Substitutions in a minibinder against an IclR family regulator

The site posed a problem of mixed chemistry: a binder had to cover aliphatic and aromatic side chains along a helix while accommodating the charges beside them and the polar backbone of a nearby loop and strand. The target was an IclR family transcriptional regulator from Pseudodesulfovibrio sp. JC047, possibly a single domain of it, and the binder was a helical protein of 94 residues. Every structure and outcome here was computed, and none was measured.

Target sequence: MAKLSSARRVLRVLSILKGNTIHGLSNGEIAKALDESPVNISRALDVLVDEGFSTKLDSGRYALGLQVAKIGYAHINELDMAERRINELRQRTMAGALN

Starting binder: SESFLEKLKKAASGGISAKEFLELLEEFQKNFDFSEYSKDTLQAILTIFIIIIIGFRKKFSSSNSKKSKKEKELLRKAKKILDKLIDKFEKKQQ

A model of the two together, with the target as the first chain:
């Protein structure tokens, strides 16, 4: 690769944005952390920004994008729905027991 | 200002209650317009709100206490506000 395929590079860039939601990271910081050229990192960031997995802040730094958060959000909403269904079944069982 | 973003950062680290989070979200909704924040900064703020809700749910899933039920109700209210904000933001992007 130059040791990383472009696909792997995109995923590595996404992963390094973990914990960098408010302040973000610069292209240079990411390039240094991943031992990659700024050009390669810029291309990877463009992909992530285009897909909503990263966002470019007013400072020019890059943070995690809304699409990443929405994936987690959808997951917890599914868990909440499952919890409500379990509670509904429990209530029907209790109502039947009282009758 | 930096005060709102600092409150948000502290909230993301688990430094506030569900009630305080709901109040922060309500304050944001009241002022929700693109006039104060760029589109990209607004997106980052919404992302952080989602992360905070996920953190609270993880915290409360380990408990069935009376306190846990009250916190879950507050989070349900917060989710409704957040869903409206996300929808409004995304519709403006189209």
């Amino acid at each position: 690769m130059a040791k990383l395929s472009s696909a792997r590079r995109v995923l590595r860039v996404l992963s390094i944005l973990k914990g960098n939601t408010i302040h973000g990271l610069s292209n240079g910081e990411i390039a240094k952390a991943l031992d990659e050229s700024p050009v390669n990192i810029s291309r990877a960031l463009d992909v992530l920004v285009d897909e909503g997995f990263s966002t470019k802040l007013d400072s020019g730094r890059y943070a995690l994008g809304l699409q990443v958060a929405k994936i987690g959000y959808a997951h917890i909403n599914e868990l909440d729905m499952a919890e409500r269904r379990i509670n509904e079944l429990r209530q029907r069982t209790m109502a039947g027991a009282l009758n | 200002s930096e005060s709102f973003l600092e409150k948000l950062k502290k909230a993301a680290s688990g430094g506030i209650s569900a009630k305080e989070f709901l109040e922060l979200l309500e304050e944001f909704q009241k002022n929700f317009d693109f006039s104060e924040y760029s589109k990209d900064t607004l997106q980052a703020i919404l992302t952080i709100f989602i992360i905070i809700i996920i953190g609270f749910r993880k915290k409360f899933s380990s408990s069935n206490s009376k306190k846990s039920k009250k916190e879950k109700e507050l989070l349900r209210k917060a989710k409704k506000i957040l869903d409206k904000l996300i929808d409004k933001f995304e519709k403006k992007q189209q």

Each round applied four substitutions to the reference, meaning the best binder up to that point.

Round 1. The substitutions were L5V, T47N, K79N and D83H. Binder Thr47 had hydrogen-bonded to the backbone of target Leu66 and rested on Ala69. Binder Lys79 and Asp83 had engaged target Asp80 and Tyr73, respectively, while position 5 had no steady partner. The variant scored far below the reference and was dropped. It could not be placed reliably on the target, so disruption of those polar contacts was only a possible cause.

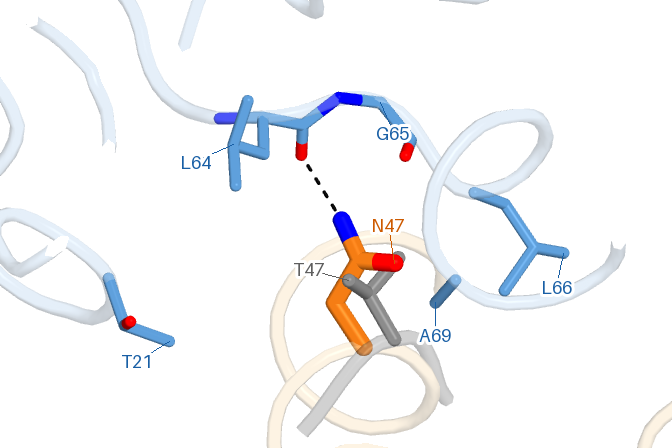
T47N near target Thr21, Leu66 and Ala69, with the old side chain in gray, the new one in orange and target residues in blue. These views use one predicted model apiece and draw its polar contacts as dashes; the discussion ignores those that don't recur across predictions.

Round 2. T47S and I54E changed helix 3 where it met target Leu66, Ala69, Gly72 and Ile76, and L82I and D83L changed helix 4 beside target Tyr73. Predicted binding was greatly reduced, and the reference stood. No dependable complex emerged. Putting a carboxylate against nonpolar surface may have been costly, as may removing the group that hydrogen-bonded to the tyrosine.

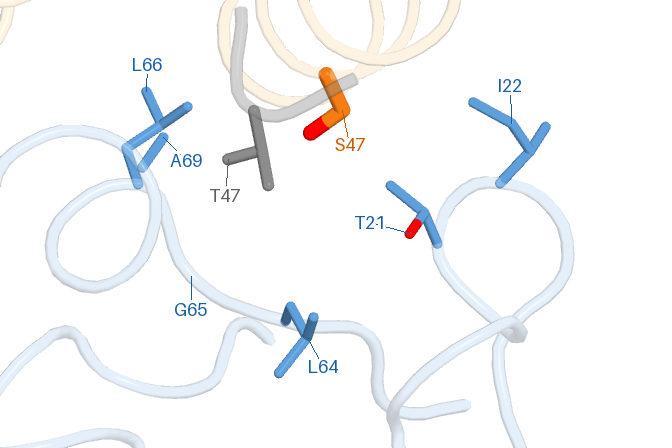
T47S among target Thr21, Ile22, Leu64, Gly65, Leu66 and Ala69.

Round 3. I50W, R57I, D83L and E90Y were applied together. Binder Ile50 had lain against target Ala69, Lys70 and Tyr73; the other three residues had supplied salt bridges to target Asp80, Glu83 and Lys70 and a hydrogen bond to Tyr73. The variant was far inferior by the score and was discarded. Its binding geometry was uncertain, but an indole might have crowded the target helix just as three polar partners were withdrawn.

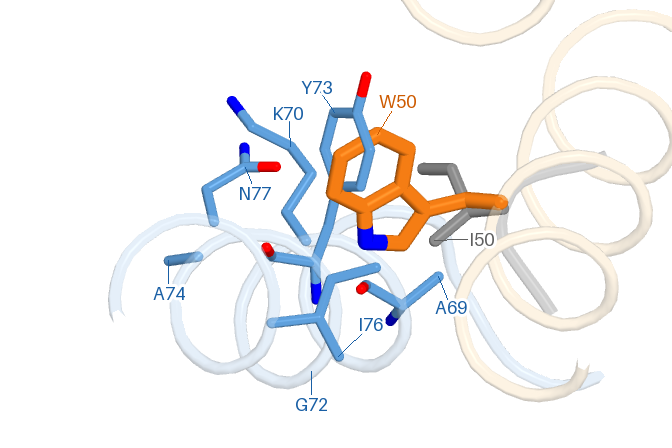
I50W laid onto the earlier design's pose, near target Ala69, Lys70 and Tyr73.

Round 4. S38K replaced a serine hydrogen-bonded to target Asp58, and L46V shortened a side chain touching target Leu66. R57I and E90W replaced the charged partners of target Asp80, Glu83 and Lys70. The set was expected to hurt binding severely and was not kept. With no trustworthy placement of the binder, the loss of polar pairings at both ends of the site remained a tentative explanation.

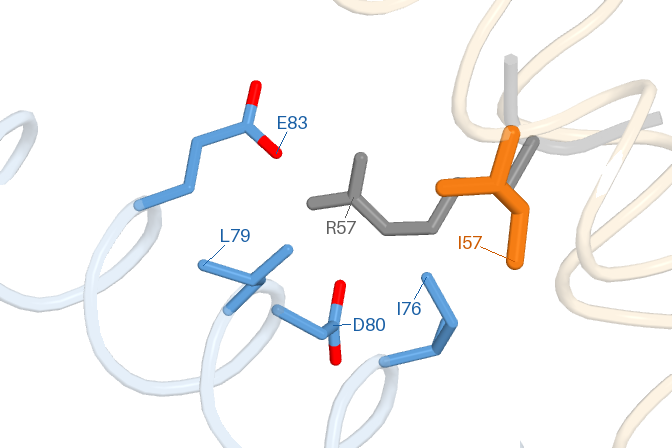
R57I beside target Ile76, Leu79, Asp80 and Glu83.

Round 5. K9R altered a lysine lying on target Ile22. In helix 4, K79Y replaced the partner of target Asp80, while D83S and I86L changed residues that hydrogen-bonded to and grazed target Tyr73, respectively. This design was predicted to bind worse, leaving the reference in place. The modelled complex was too uncertain to show which substitution mattered.

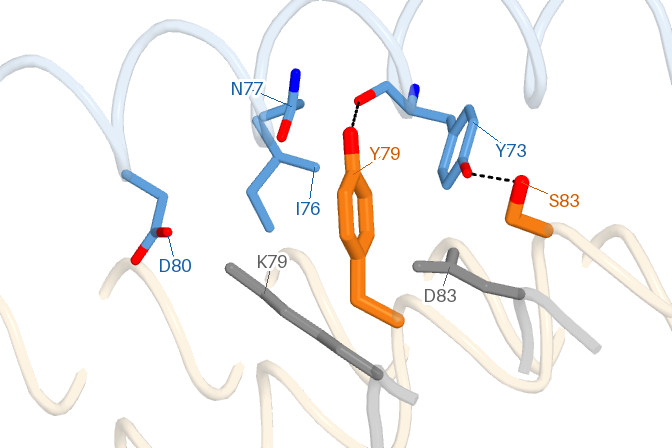
K79Y and D83S with target Tyr73, Ile76, Asn77 and Asp80.

Round 6. A44G and L82Y changed residues that only brushed target Leu57 and Tyr73. I50A and F89H changed residues packed along the target helix, at Ala69, Lys70 and Tyr73 for the former and Leu66 for the latter. The variant scored far below the reference and was set aside. No convincing bound arrangement was found. Alanine could have left a cavity at position 50, and glycine could have loosened helix 3.

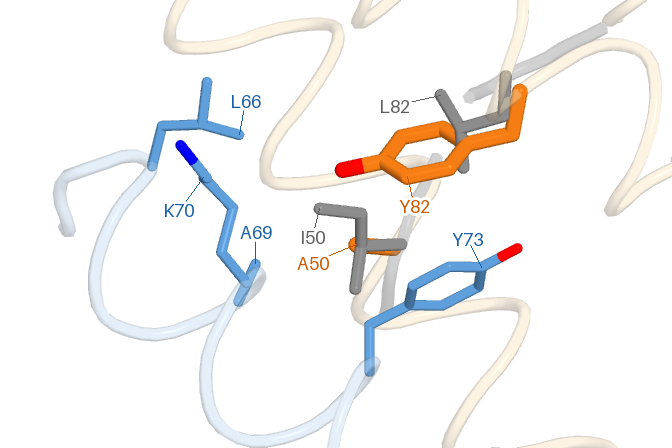
I50A and L82Y against target Leu66, Ala69, Lys70 and Tyr73.

Round 7. The substitutions were K9T, D40K, A44R and E90D. Binder Lys9 and Asp40 had leaned on target Ile22 and Lys56, binder Ala44 had scarcely reached target Leu57, and binder Glu90 had paired with target Lys70. Predicted binding was greatly improved, and all four were carried forward. Binder Arg44 now lay on target Leu57 and hydrogen-bonded to the backbone of Thr21 and Ile22, while binder Lys40 bonded to the backbone of target Lys56. Binder Asp90 kept the salt bridge, and Thr9 made only faint contact. Elsewhere, binder Ile51 met target Thr21, and binder Lys79 lost its bridge to target Asp80. Long hydrogen-bond donors reaching backbone carbonyls plausibly explained the gain, although no substitution was isolated.

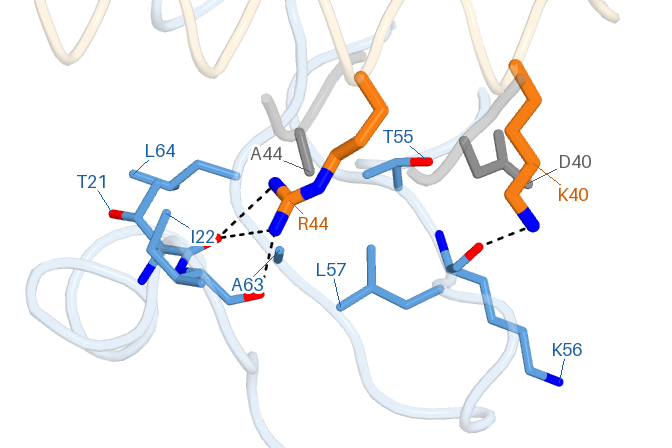
A44R and D40K near target Thr21, Ile22, Lys56 and Leu57.

Round 8. K7R changed a residue without a steady contact, and S13E one that grazed target Ile22 and His23. I53Y changed a neighbor of target Tyr73, and R57K a residue touching target Ile76 and paired with Asp80. The variant scored above the reference and replaced it. Binder Glu13 packed against both loop residues and hydrogen-bonded to the histidine. Binder Tyr53 and Lys57 kept their predecessors' partners, Arg7 stayed unengaged, and Ile54 regained contact with target Gly72. Better coverage of the loop or the aromatic pairing may have contributed.

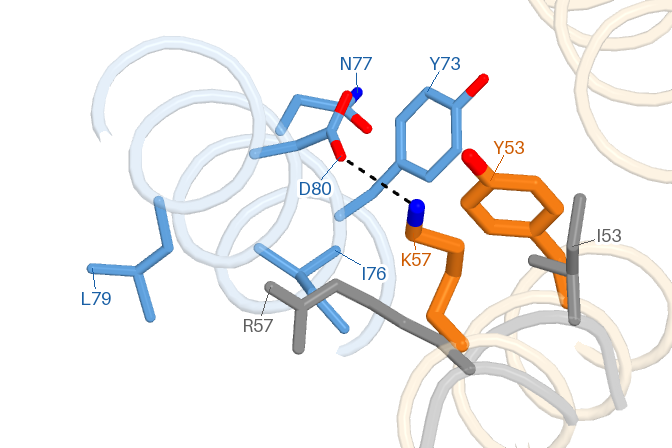
R57K and I53Y alongside target Tyr73, Ile76, Asn77 and Asp80.

Round 9. L25I and E36K fell at positions with no lasting target contact, whereas Q43E and I51V changed residues resting on target Leu66 and Thr21. Predicted binding was essentially unchanged, so the reference was retained. Binder Glu43 and Val51 preserved both contacts, suggesting that similar shapes sufficed at these positions despite an added charge or a lost carbon.

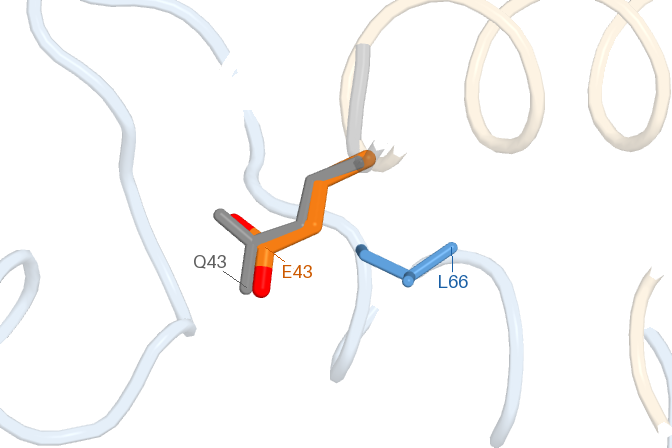
Q43E next to target Leu66.

Round 10. E13N and R44Y replaced the two residues hydrogen-bonded to the target loop from Thr21 to His23. K57L and K79V replaced lysines touching target Ile76 and Asp80, and Asn77, respectively. The design was predicted to bind far worse and was dropped. Binder Asn13 lost steady contact, and Tyr44 only skimmed the loop. Binder Leu57 packed without a salt bridge, while new hydrogen bonds joined the binder's Val79 backbone to target Tyr73 and binder Tyr53 to target Asn77. The weakened hold on the loop seemed the likeliest cause, since a phenol cannot reproduce the multiple donors of a guanidinium.

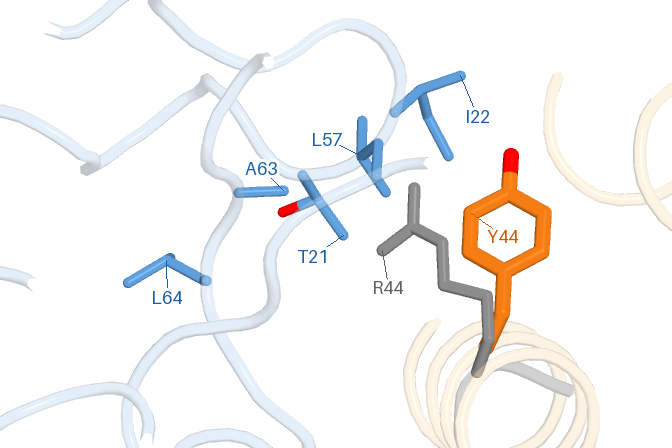
R44Y with target Thr21, Ile22, Leu57, Ala63 and Leu64.

Round 11. T47N, I50V, Y53W and I54W all lay in helix 3. Binder Thr47 had by now only light contacts around target Leu66. Binder Ile50 and Tyr53 had shared target Tyr73, the former also touching Ala69, and binder Ile54 had covered target Gly72 and Ile76. The variant was far inferior by the score and was not adopted. Binder Asn47 bonded to the backbone of target Leu64 and touched Leu66, and the others kept their partners. The contacts did not explain the loss, though two adjacent tryptophans might have fitted poorly.

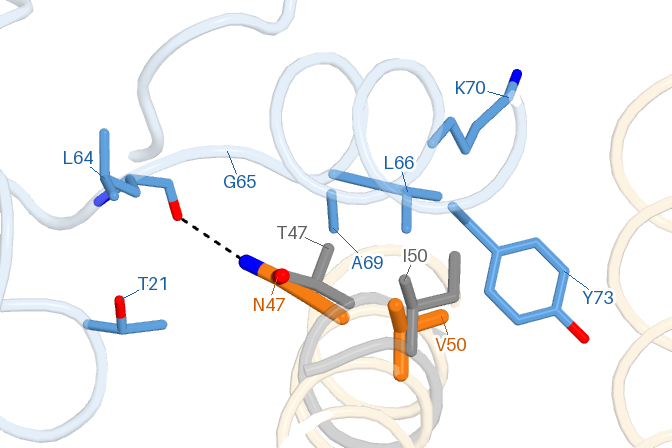
T47N and I50V near target Leu64, Leu66, Ala69 and Tyr73.

Round 12. K40D restored the starting residue at the position bonded to the backbone of target Lys56. It came with S61A, at a position lacking a steady partner, and with K79A and I86T, which changed residues lying on target Asn77 and Tyr73. Predicted binding was reduced, and the reference stayed. Binder Asp40 and Thr86 both disengaged, although the Ala79 backbone and Ile54 gained contacts with target Tyr73. Either the lost lysine donor or the lost isoleucine packing could have accounted for the decline.

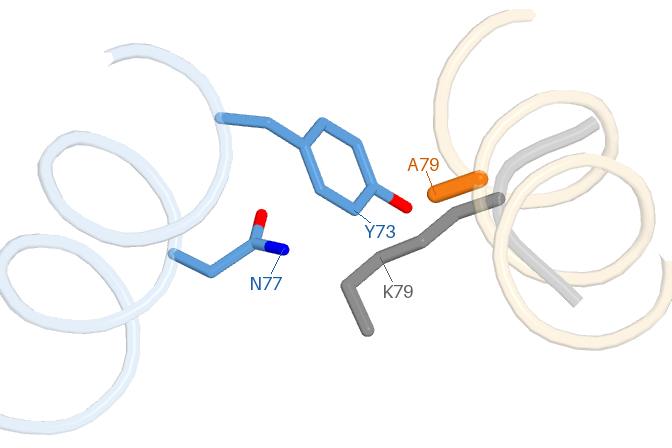
K79A beside target Tyr73 and Asn77.

Round 13. E13M changed the residue on target Ile22 and His23, K57R the partner of target Ile76 and Asp80, and L46V and F89E two residues against target Leu66. The variant scored about level with the reference, which was kept. Binder Met13 held target Ile22 without the histidine hydrogen bond, and binder Val46 and Arg57 maintained the earlier contacts. Binder Glu89 still touched the leucine and added a salt bridge to target Lys70. The bond to the histidine therefore appeared dispensable, or its loss was offset.

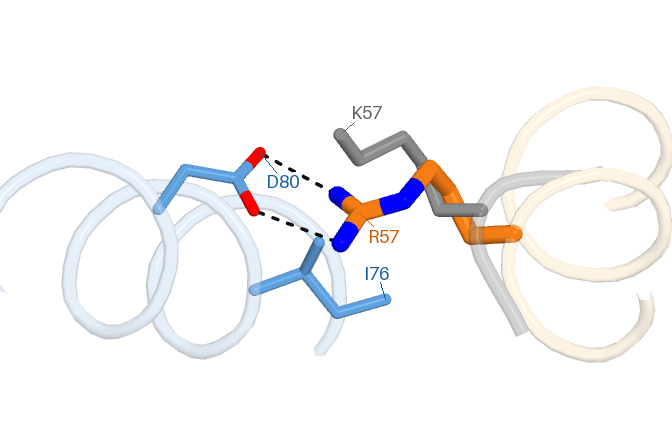
K57R facing target Ile76 and Asp80.

Round 14. R44W replaced the arginine bonded to the target loop backbone, and I50Y the isoleucine on target Ala69 and Tyr73. K79E and D83F changed the residues touching target Asn77 and hydrogen-bonding to Tyr73. The combination was expected to hurt binding greatly and was discarded. The binder could not be positioned with confidence. Three new rings may have crowded the interface while removing hydrogen bonds, in keeping with the aromatic substitutions of rounds 3 and 10.

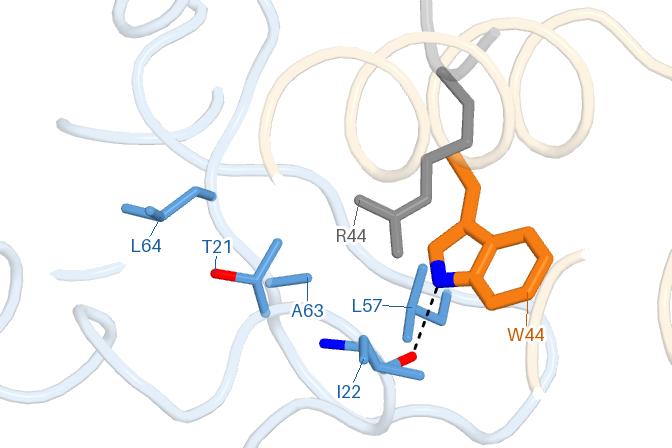
R44W among target Thr21, Ile22, Leu57, Ala63 and Leu64.

Round 15. I50L, Y53F and L82N changed three residues surrounding target Tyr73, and K57M changed the lysine that lay on target Ile76 and paired with Asp80. Predicted binding was about the same, and the reference remained. All three still touched the tyrosine, with binder Leu50 also reaching target Lys70 and binder Phe53 reaching target Asn77. Binder Met57 packed against both former partners, and Ile54 shifted from target Ile76 to Tyr73. The salt bridge apparently was not essential in this setting.

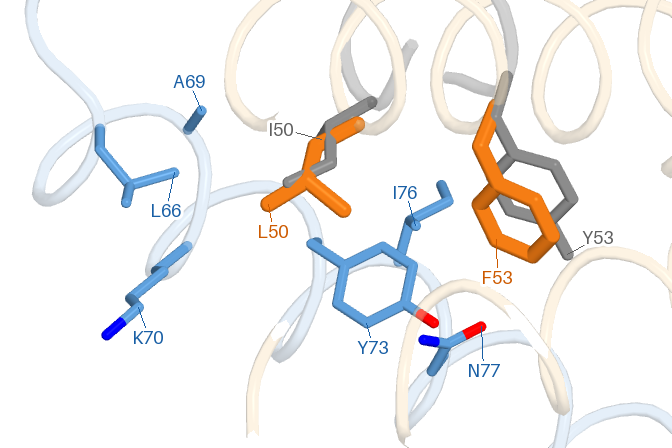
I50L and Y53F with target Ala69, Lys70, Tyr73 and Asn77.

Round 16. A12L enlarged a residue just touching target Ile22, and E13H replaced the glutamate on target Ile22 and His23. I51T and F89N put polar groups in place of side chains resting on target Thr21 and Leu66. The variant was comparable by the score and was not carried forward. Binder Leu12 settled onto target Ile22, whereas binder His13 had no steady contact and Thr51 and Asn89 made only faint ones. These positions seemed forgiving, unless the added leucine compensated.

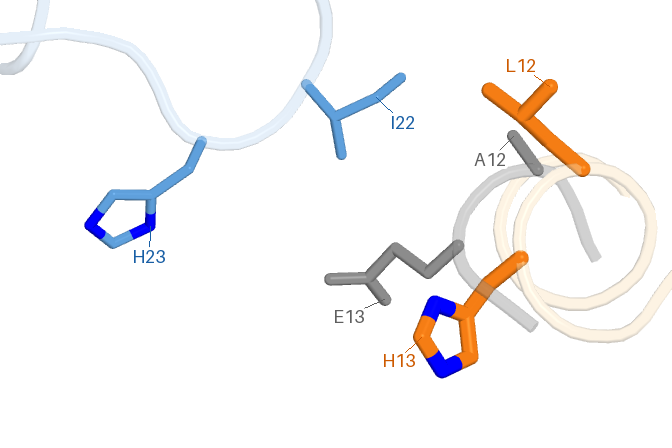
E13H and A12L near target Ile22 and His23.

The best design was that of round 8, which scored far above the start and had a confidently predicted interface. It carried K7R, K9T, S13E, D40K, A44R, I53Y, R57K and E90D.

Final binder: SESFLERLTKAAEGGISAKEFLELLEEFQKNFDFSEYSKKTLQRILTIFIIIYIGFKKKFSSSNSKKSKKEKELLRKAKKILDKLIDKFDKKQQ

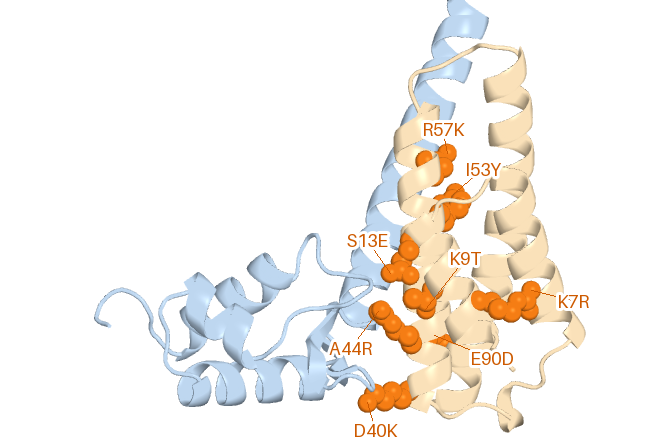
The whole final complex, with the target in pale blue, the binder in pale orange and side chains that differ from the start as orange spheres.

Because substitutions came in groups, the preferences of single positions were inferred. The predictions favored long cationic donors early in binder helix 3: Arg44 for the backbone of target Thr21 and Ile22, and binder Lys40 for the backbone of target Lys56. Along the target helix, they favored medium aliphatic side chains at binder positions 50 and 54, with tyrosine or phenylalanine accepted at 53 and a long, flexible residue at 57. Helix 4 completed the interface, with binder Asp83 and Ile86 on target Tyr73 and an acid at position 90 opposite target Lys70. Binder positions 13, 43, 46, 51 and 89 tolerated some variation. The predictions disfavored combinations that put aromatic rings at 44 or 50, alanine at 50, a charge or an indole at 54, or aspartate at 40, as well as those that replaced binder Thr47 or Asp83.